Engineer: The target is biogenesis of lysosome-related organelles complex 1 subunit 1, from Amniota, possibly a single domain: MNQRKDHEVKTLQVQAAQFAKQTGQWIGMVEHFNQALKEIGDVENWARSIELDMRTIATALEYVYKGQLQSAPS

The starting design is an 87-residue minibinder: PPRDPREERRRERLAELRRLRRKLREAIAIAKELIESLERQLREIPPGGGGRAREIMLEVVAELRVRVARLERKLMRVEREIEELAQ

Here is the predicted structure of the unmutated complex.
């Protein structure tokens, strides 16, 4: 019982850390994407909308990651 | 030696279109990588888990797919114009 719950908590902590790292990579890819779109010219406004959405995701994931580290079940 | 103004203008337009084609291909590849990575992560979230983050990721994937479709249509037009000018 306790071993199964400990395994599930460790699994969630690993997934949360991988998620936070993945979010940083997503932000970098969005920035690269936005730079390419600025040079194309006729898609600038929607590229900015996507950048804002990705920053919103990063903020939400950061809260989840920090919440799991601070309040993870013992 | 290029003293023909029409040939010089054609060459300049081809160079512009080939640069645009490269940028479009790069943007589409990045967007498709983002979609694939987001969808992979979404499959790892348990049903009912993730809350707001899951919903936002689903919305971003949907929006990225719309944007990719628009970029792919523009790429097709650019490739057709390159073929026409390169005859």
């Amino acid at each position: 019982m306790n071993q199964r719950k400990d395994h599930e908590v460790k699994t969630l902590q690993v997934q949360a850390a991988q998620f936070a790292k993945q979010t940083g990579q997503w932000i970098g890819m969005v920035e690269h994407f936005n730079q390419a779109l600025k040079e194309i010219g006729d898609v600038e406004n929607w590229a900015r909308s996507i950048e804002l959405d990705m920053r919103t995701i990063a903020t939400a994931l950061e809260y989840v990651y920090k919440g799991q580290l601070q309040s993870a079940p013992s | 030696p290029p003293r023909d103004p029409r040939e010089e203008r054609r060459r300049e337009r081809l160079a512009e279109l080939r640069r645009l084609r490269r940028k479009l291909r790069e943007a589409i590849a990045i967007a498709k990588e983002l979609i694939e990575s987001l969808e992979r992560q979404l499959r790892e979230i348990p049903p009912g888990g993730g809350g707001r983050a899951r919903e936002i990721m689903l919305e971003v994937v949907a929006e990225l797919r719309v944007r990719v479709a628009r970029l792919e249509r523009k790429l097709m037009r650019v490739e057709r114009e390159i073929e026409e000018l390169a005859q």

What does the site look like?

Analyst: It is helical and largely hydrophobic. Binder helix 1 runs along target F19, W26, M29, F33 and I40, with a salt bridge from binder K23 to target E39. Helix 2 covers target W46, I50 and I57. All structures and outcomes here are computed, so experiments might show something different.

Engineer: The first mutant combines L38→M and K74→H. Binder L38 touches target W26 and M54, while K74 pairs with target D42.

Analyst: The predicted effect is positive, making this the incumbent, the design that further substitutions build on. M38 keeps target W26, and H74 has no stable partner. The D42 salt bridge appears dispensable, but the contacts don't explain the gain.

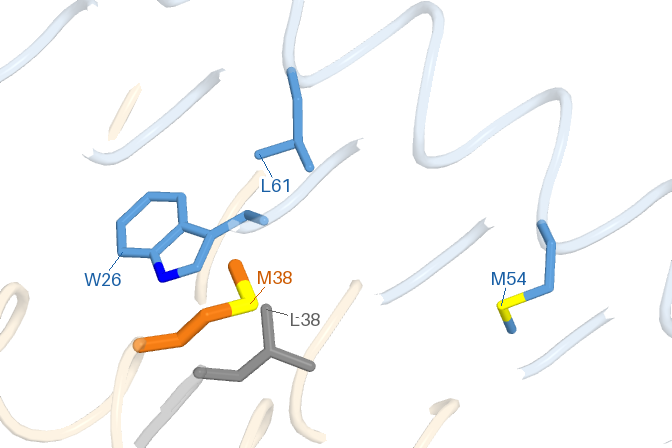
L38→M beside target W26, M54 and L61, with the old side chain gray, the new one orange and target residues blue. In every panel, a dashed line is a polar contact in that particular model; the discussion ignores those that don't recur across predictions.

Engineer: What about M57→I with R70→M? These helix 2 residues rest against target W26 and W46, respectively.

Analyst: The mutant scores about level with the incumbent, which stays. I57 touches target W26 and I57, while M70 loses W46, so a gain and a loss may cancel.

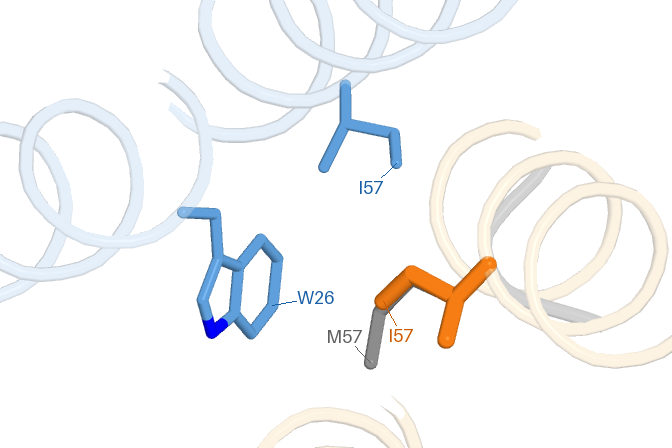
M57→I near target W26 and I57, with the old binder overlaid on the new pose.

Engineer: And K23→R? The lysine lies against target E39 and hydrogen-bonds to its backbone.

Analyst: Predicted affinity is essentially unchanged, so lysine remains. Arginine forms a salt bridge with target E39 and touches I40, suggesting that either long, positive side chain suits this spot.

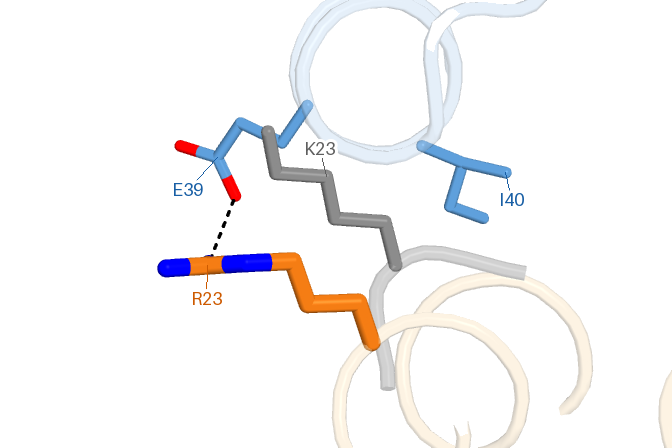
K23→R beside target E39 and I40.

Engineer: Next are A53→L and L71→F. The alanine grazes target V64, and the leucine meets target F33 and L37.

Analyst: The modelled interface deteriorates, and neither is kept. L53 finds no lasting contact. F71 adds target W46 as binder R70 loses it, so the ring may merely displace a neighbor, though either substitution could be responsible.

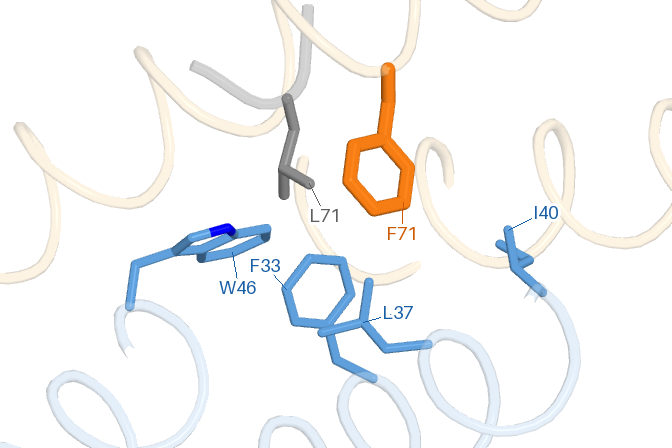
L71→F among target F33, L37, I40 and W46.

Engineer: What does L24→V do to the packing against target I40?

Analyst: The predicted effect is neutral, and L24 stays. Valine still reaches target I40, so a shorter hydrophobic side chain seems sufficient.

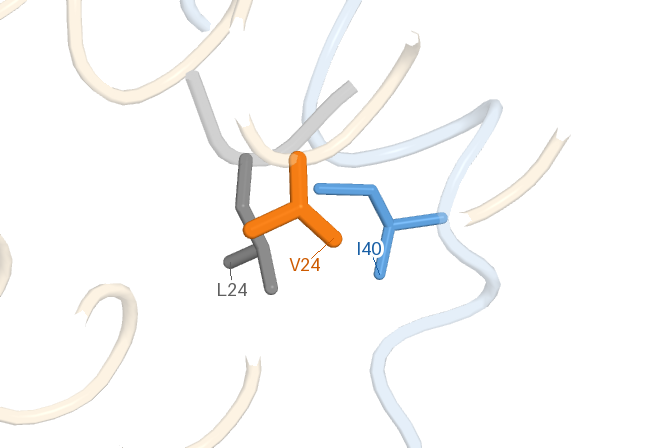
L24→V next to target I40.

Engineer: And M38→I, where methionine leans on target W26?

Analyst: It scores about the same, leaving the incumbent in place. Isoleucine also contacts W26, which apparently accepts either nonpolar shape. Binder R70 loses target W46 at no evident cost.

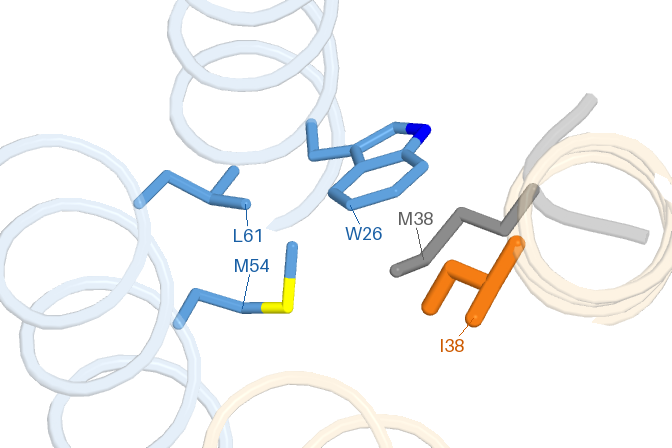
M38→I with target W26, M54 and L61.

Engineer: Now take L34→F, E63→R and L71→F together. L34 touches target W26 and M29, E63 sits near the like-charged target D53, and L71 meets target F33 and L37.

Analyst: This mutant is inferior by the score and is dropped. R63 pairs with target D53, F34 adds target V30 and M54, and F71 adds target W46 and I50. However, binder L24 loses target I40 and binder R70 loses W46. The rings may disturb packing elsewhere; both mutants carrying F71 fall behind, though neither isolates it.

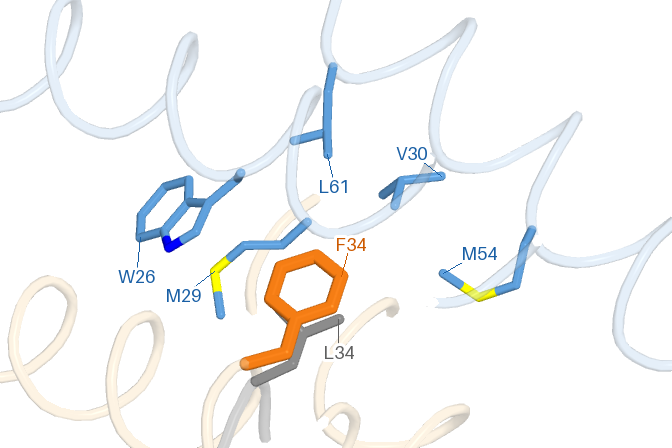
L34→F amid target W26, M29, V30, M54 and L61.

Engineer: What happens with R67→I? The arginine lies along target W46 and I50.

Analyst: Predicted affinity is much higher, and this becomes the incumbent. The binder shifts, placing I67 against target D53 and M54. Binder L24, E26 and I56 gain target W46, A36 and Y63, respectively, and binder E26 no longer sits near the like charge of target E39. A compact hydrophobic residue probably lets the helices settle better than a long, charged one.

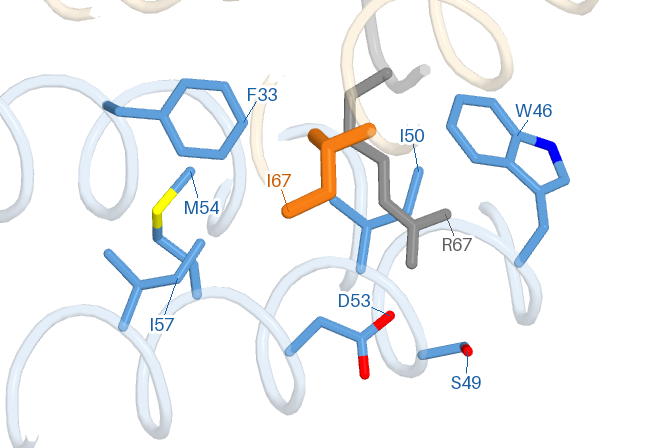
R67→I with surrounding target residues, including W46, I50, D53 and M54.

Engineer: Binder H74 now touches target W46. How does H74→F fare?

Analyst: It scores below the incumbent, so histidine stays. Phenylalanine keeps target W46 and adds I50, which leaves the decline unexplained by contacts.

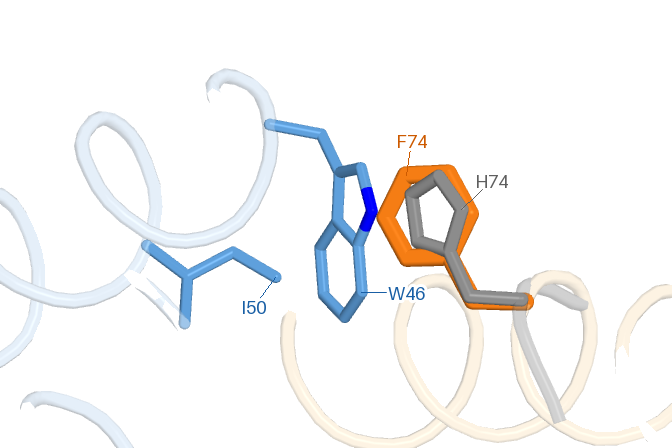
H74→F beside target W46 and I50.

Engineer: And Q41→F, in helix 1, where glutamine contacts target F19 and W26?

Analyst: The modelled interface improves, and F41 is carried forward. It retains both partners and adds target Q22, while binder L71 gains target W46. A flat, nonpolar ring likely complements the two target aromatics better than an amide does.

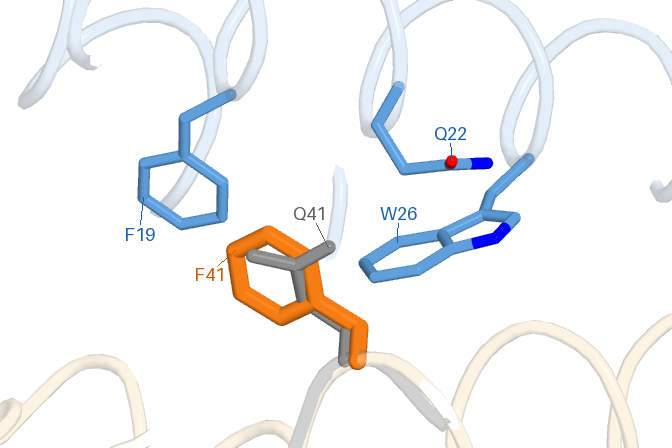
Q41→F with target F19, Q22 and W26.

Engineer: Consider L34→P, F41→L and R70→V. L34 touches target W26 and M29, and F41 has those three partners. R70 now hydrogen-bonds to target S49, touches I50 and pairs with D53.

Analyst: The predicted effect is strongly negative, and the incumbent stands. P34 loses target W26, L41 loses target Q22, and V70 only brushes target I50. Binder K23 also loses its salt bridge. Proline probably disrupts helix 1, but its share cannot be separated.

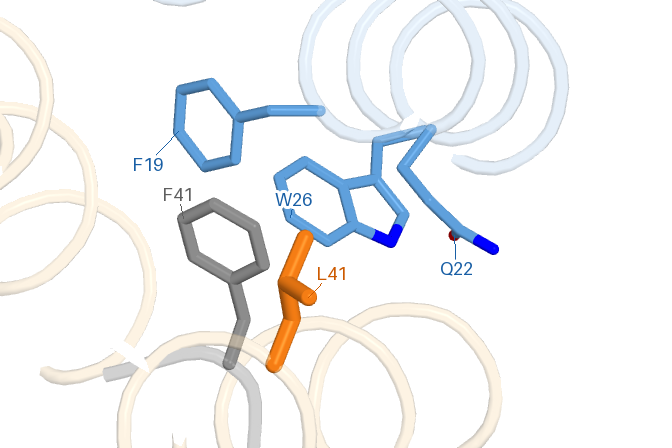
F41→L near target F19, Q22 and W26.

Engineer: What about F41→I, I56→L and R70→K? F41 and R70 start with the same partners, and I56 contacts target A60, Y63 and V64.

Analyst: The mutant scores far below the incumbent and is discarded. I41 loses target Q22, L56 keeps only target V64, and K70 retains the salt bridge without the bond to target S49. Preserving hydrophobicity and charge seems insufficient when shapes change.

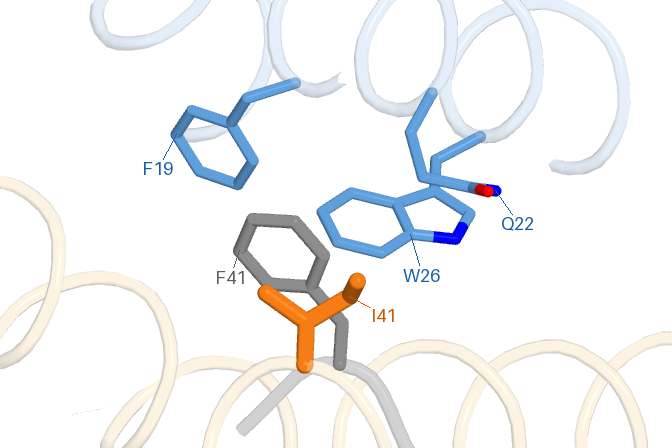
F41→I alongside target F19, Q22 and W26.

Engineer: Next is K23→M alone. The lysine now touches target I40 and forms a salt bridge with E39.

Analyst: Predicted affinity is far lower, so K23 stays. The mutant cannot be placed reliably on the target, leaving its contacts unknown. Since arginine is tolerated in an earlier incumbent, the positive charge plausibly helps position the binder.

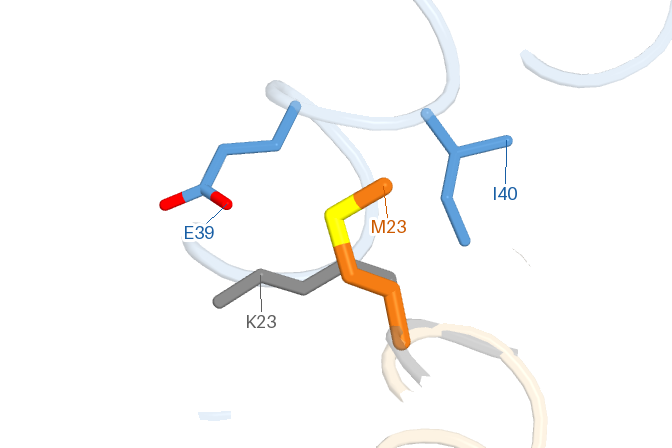
K23→M near target E39 and I40, with the mutant superimposed on the earlier pose.

Engineer: And E33→A, F41→H and H74→K? E33 rests on target M29, F41 on target F19, Q22 and W26, and H74 on target W46.

Analyst: The predicted effect is negative, and none is adopted. A33 hardly reaches target M29, H41 loses target Q22, and K74 keeps target W46. Thinner packing along helix 1 is a possible cause.

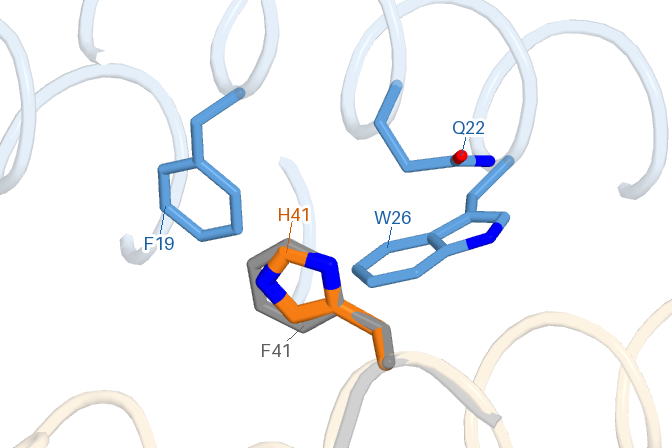
F41→H beside target F19, Q22 and W26.

Engineer: How about I30→M, L34→I and R52→E? I30 contacts target H32 and F33, L34 contacts target W26 and M29, and R52 skims target Y63.

Analyst: This mutant is superior by the score and becomes the incumbent. M30 lies against target F33 and A36, I34 meets target M29 and V30, and E52 hydrogen-bonds to target Y63. Binder M38, F41 and I45 gain target L61, Q18 and F19, respectively. Both repacking and the new bond may help, with no substitution individually credited.

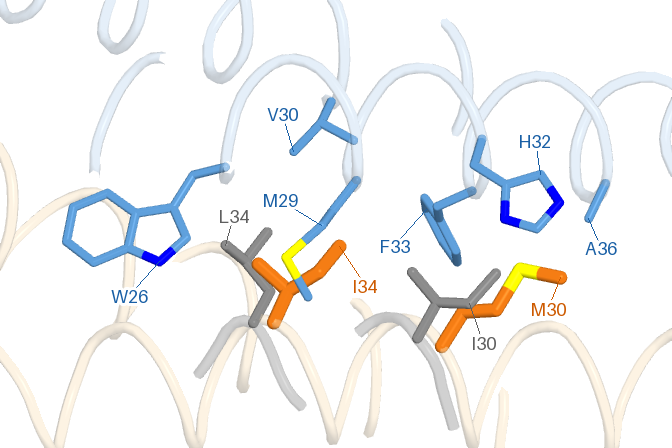
I30→M and L34→I among target W26, M29, V30, H32, F33 and A36.

Engineer: What does K23→F do? The lysine still pairs with target E39 and touches I40.

Analyst: The modelled interface deteriorates sharply, and lysine is retained. The binder moves, putting F23 against target V30, F33 and W46, while binder L20 and L24 leave target I40. This again suggests that the charge holds the helices in register.

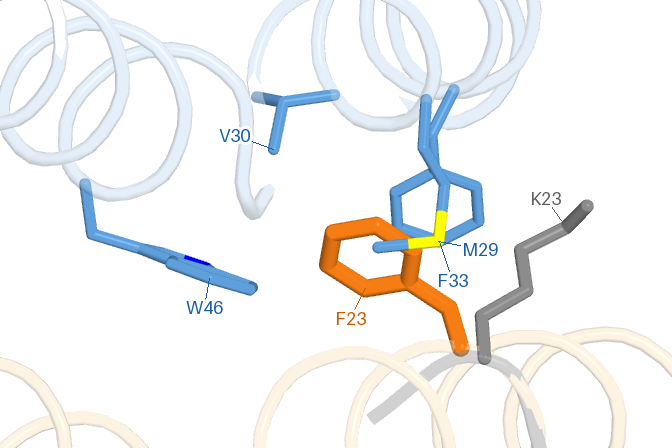
K23→F near target M29, V30, F33 and W46, with the old binder overlaid on the new pose.

Engineer: Take M30→I, M38→I and F41→H. M30 touches target F33 and A36, M38 touches target W26 and L61, and F41 spans target Q18, F19, Q22 and W26.

Analyst: The combination is far inferior by the score and is set aside. I30 trades target A36 for H32, I38 loses target L61, and H41 keeps only target F19 and W26. Losing phenylalanine is a plausible cause, although the previously neutral M38→I may matter in this pose.

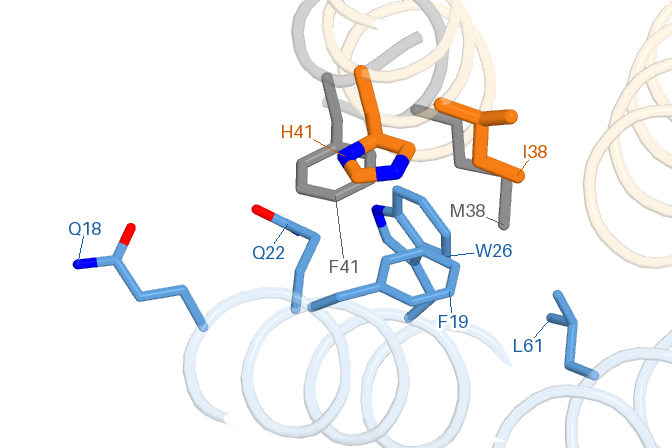
F41→H and M38→I with target Q18, F19, Q22, W26 and L61.

Engineer: And A27→K with E33→V? The alanine sits against target F33, the glutamate against target M29.

Analyst: Predicted affinity is lower, so the incumbent holds. K27 keeps target F33, adds A36 and L37, and pairs with E39. Yet V33 scarcely meets target M29, and binder I67 loses target I50. Lysine may crowd a tight spot, or valine may be too short.

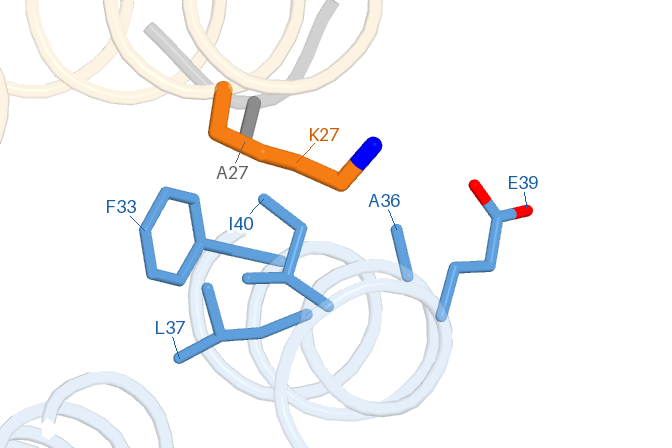
A27→K among target F33, A36, L37, E39 and I40.

Engineer: What about E33→F with M38→Q? E33 contacts target M29, and M38 contacts target W26 and L61.

Analyst: The mutant scores far below the incumbent and is not kept. In a shifted pose, binder F33 only grazes target Q22, while Q38 hydrogen-bonds to target Q15 and Q22 and touches F19. A polar amide may suit the W26 patch poorly, though either substitution could drive the move.

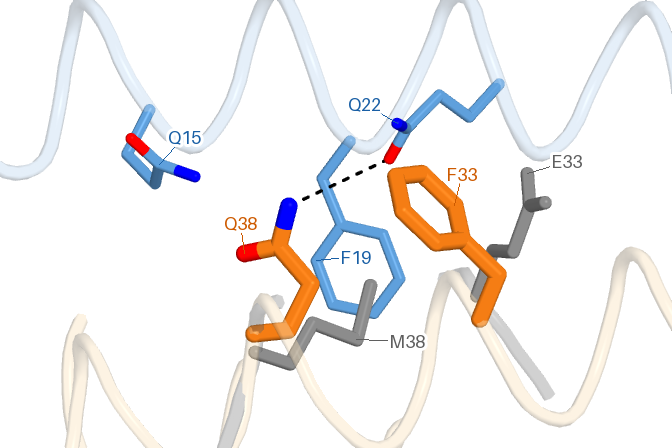
M38→Q and E33→F near target Q15, F19 and Q22, with the old binder overlaid on the new pose.

Engineer: Which design is best overall?

Analyst: The incumbent carrying I30→M, L34→I, L38→M, Q41→F, R52→E, R67→I and K74→H. It scores far above the start, and its interface is predicted with confidence.

Its sequence is: PPRDPREERRRERLAELRRLRRKLREAIAMAKEIIESMERFLREIPPGGGGEAREIMLEVVAELRVIVARLERHLMRVEREIEELAQ

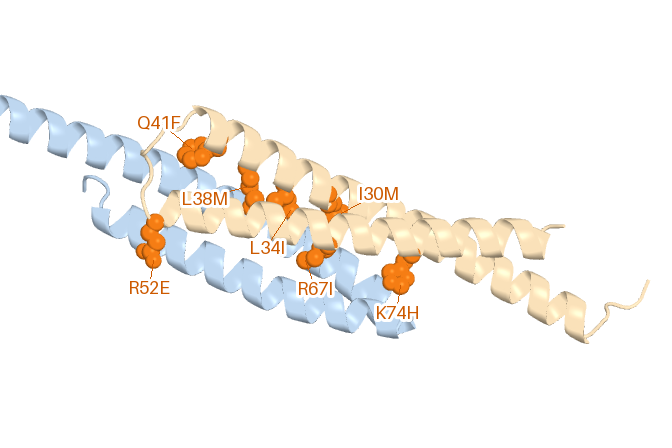
The final complex, with the target pale blue, the binder pale orange and side chains that differ from the start as orange spheres.

Engineer: So what does this target want from a binder?

Analyst: The predictions most clearly favor a positive charge at binder position 23 facing target E39, phenylalanine at 41 against target F19 and W26, and a compact hydrophobic residue, isoleucine, at 67 against target I50 and M54. Single substitutions support all three.

With less certainty, they favor nonpolar side chains at binder positions 24, 30, 34 and 38 along the target's W26-to-W46 face, a small residue at 27, and enough reach at 33 to meet target M29. On helix 2, they favor E52 and I56 beside target Y63, and R70 spanning target S49 and D53.

They disfavor methionine or phenylalanine at 23 and phenylalanine at 74. Combined mutants also caution against proline in helix 1, phenylalanine at 71 and replacing F41. Extra contacts at one position are no guarantee of higher predicted affinity, especially when packing elsewhere is lost.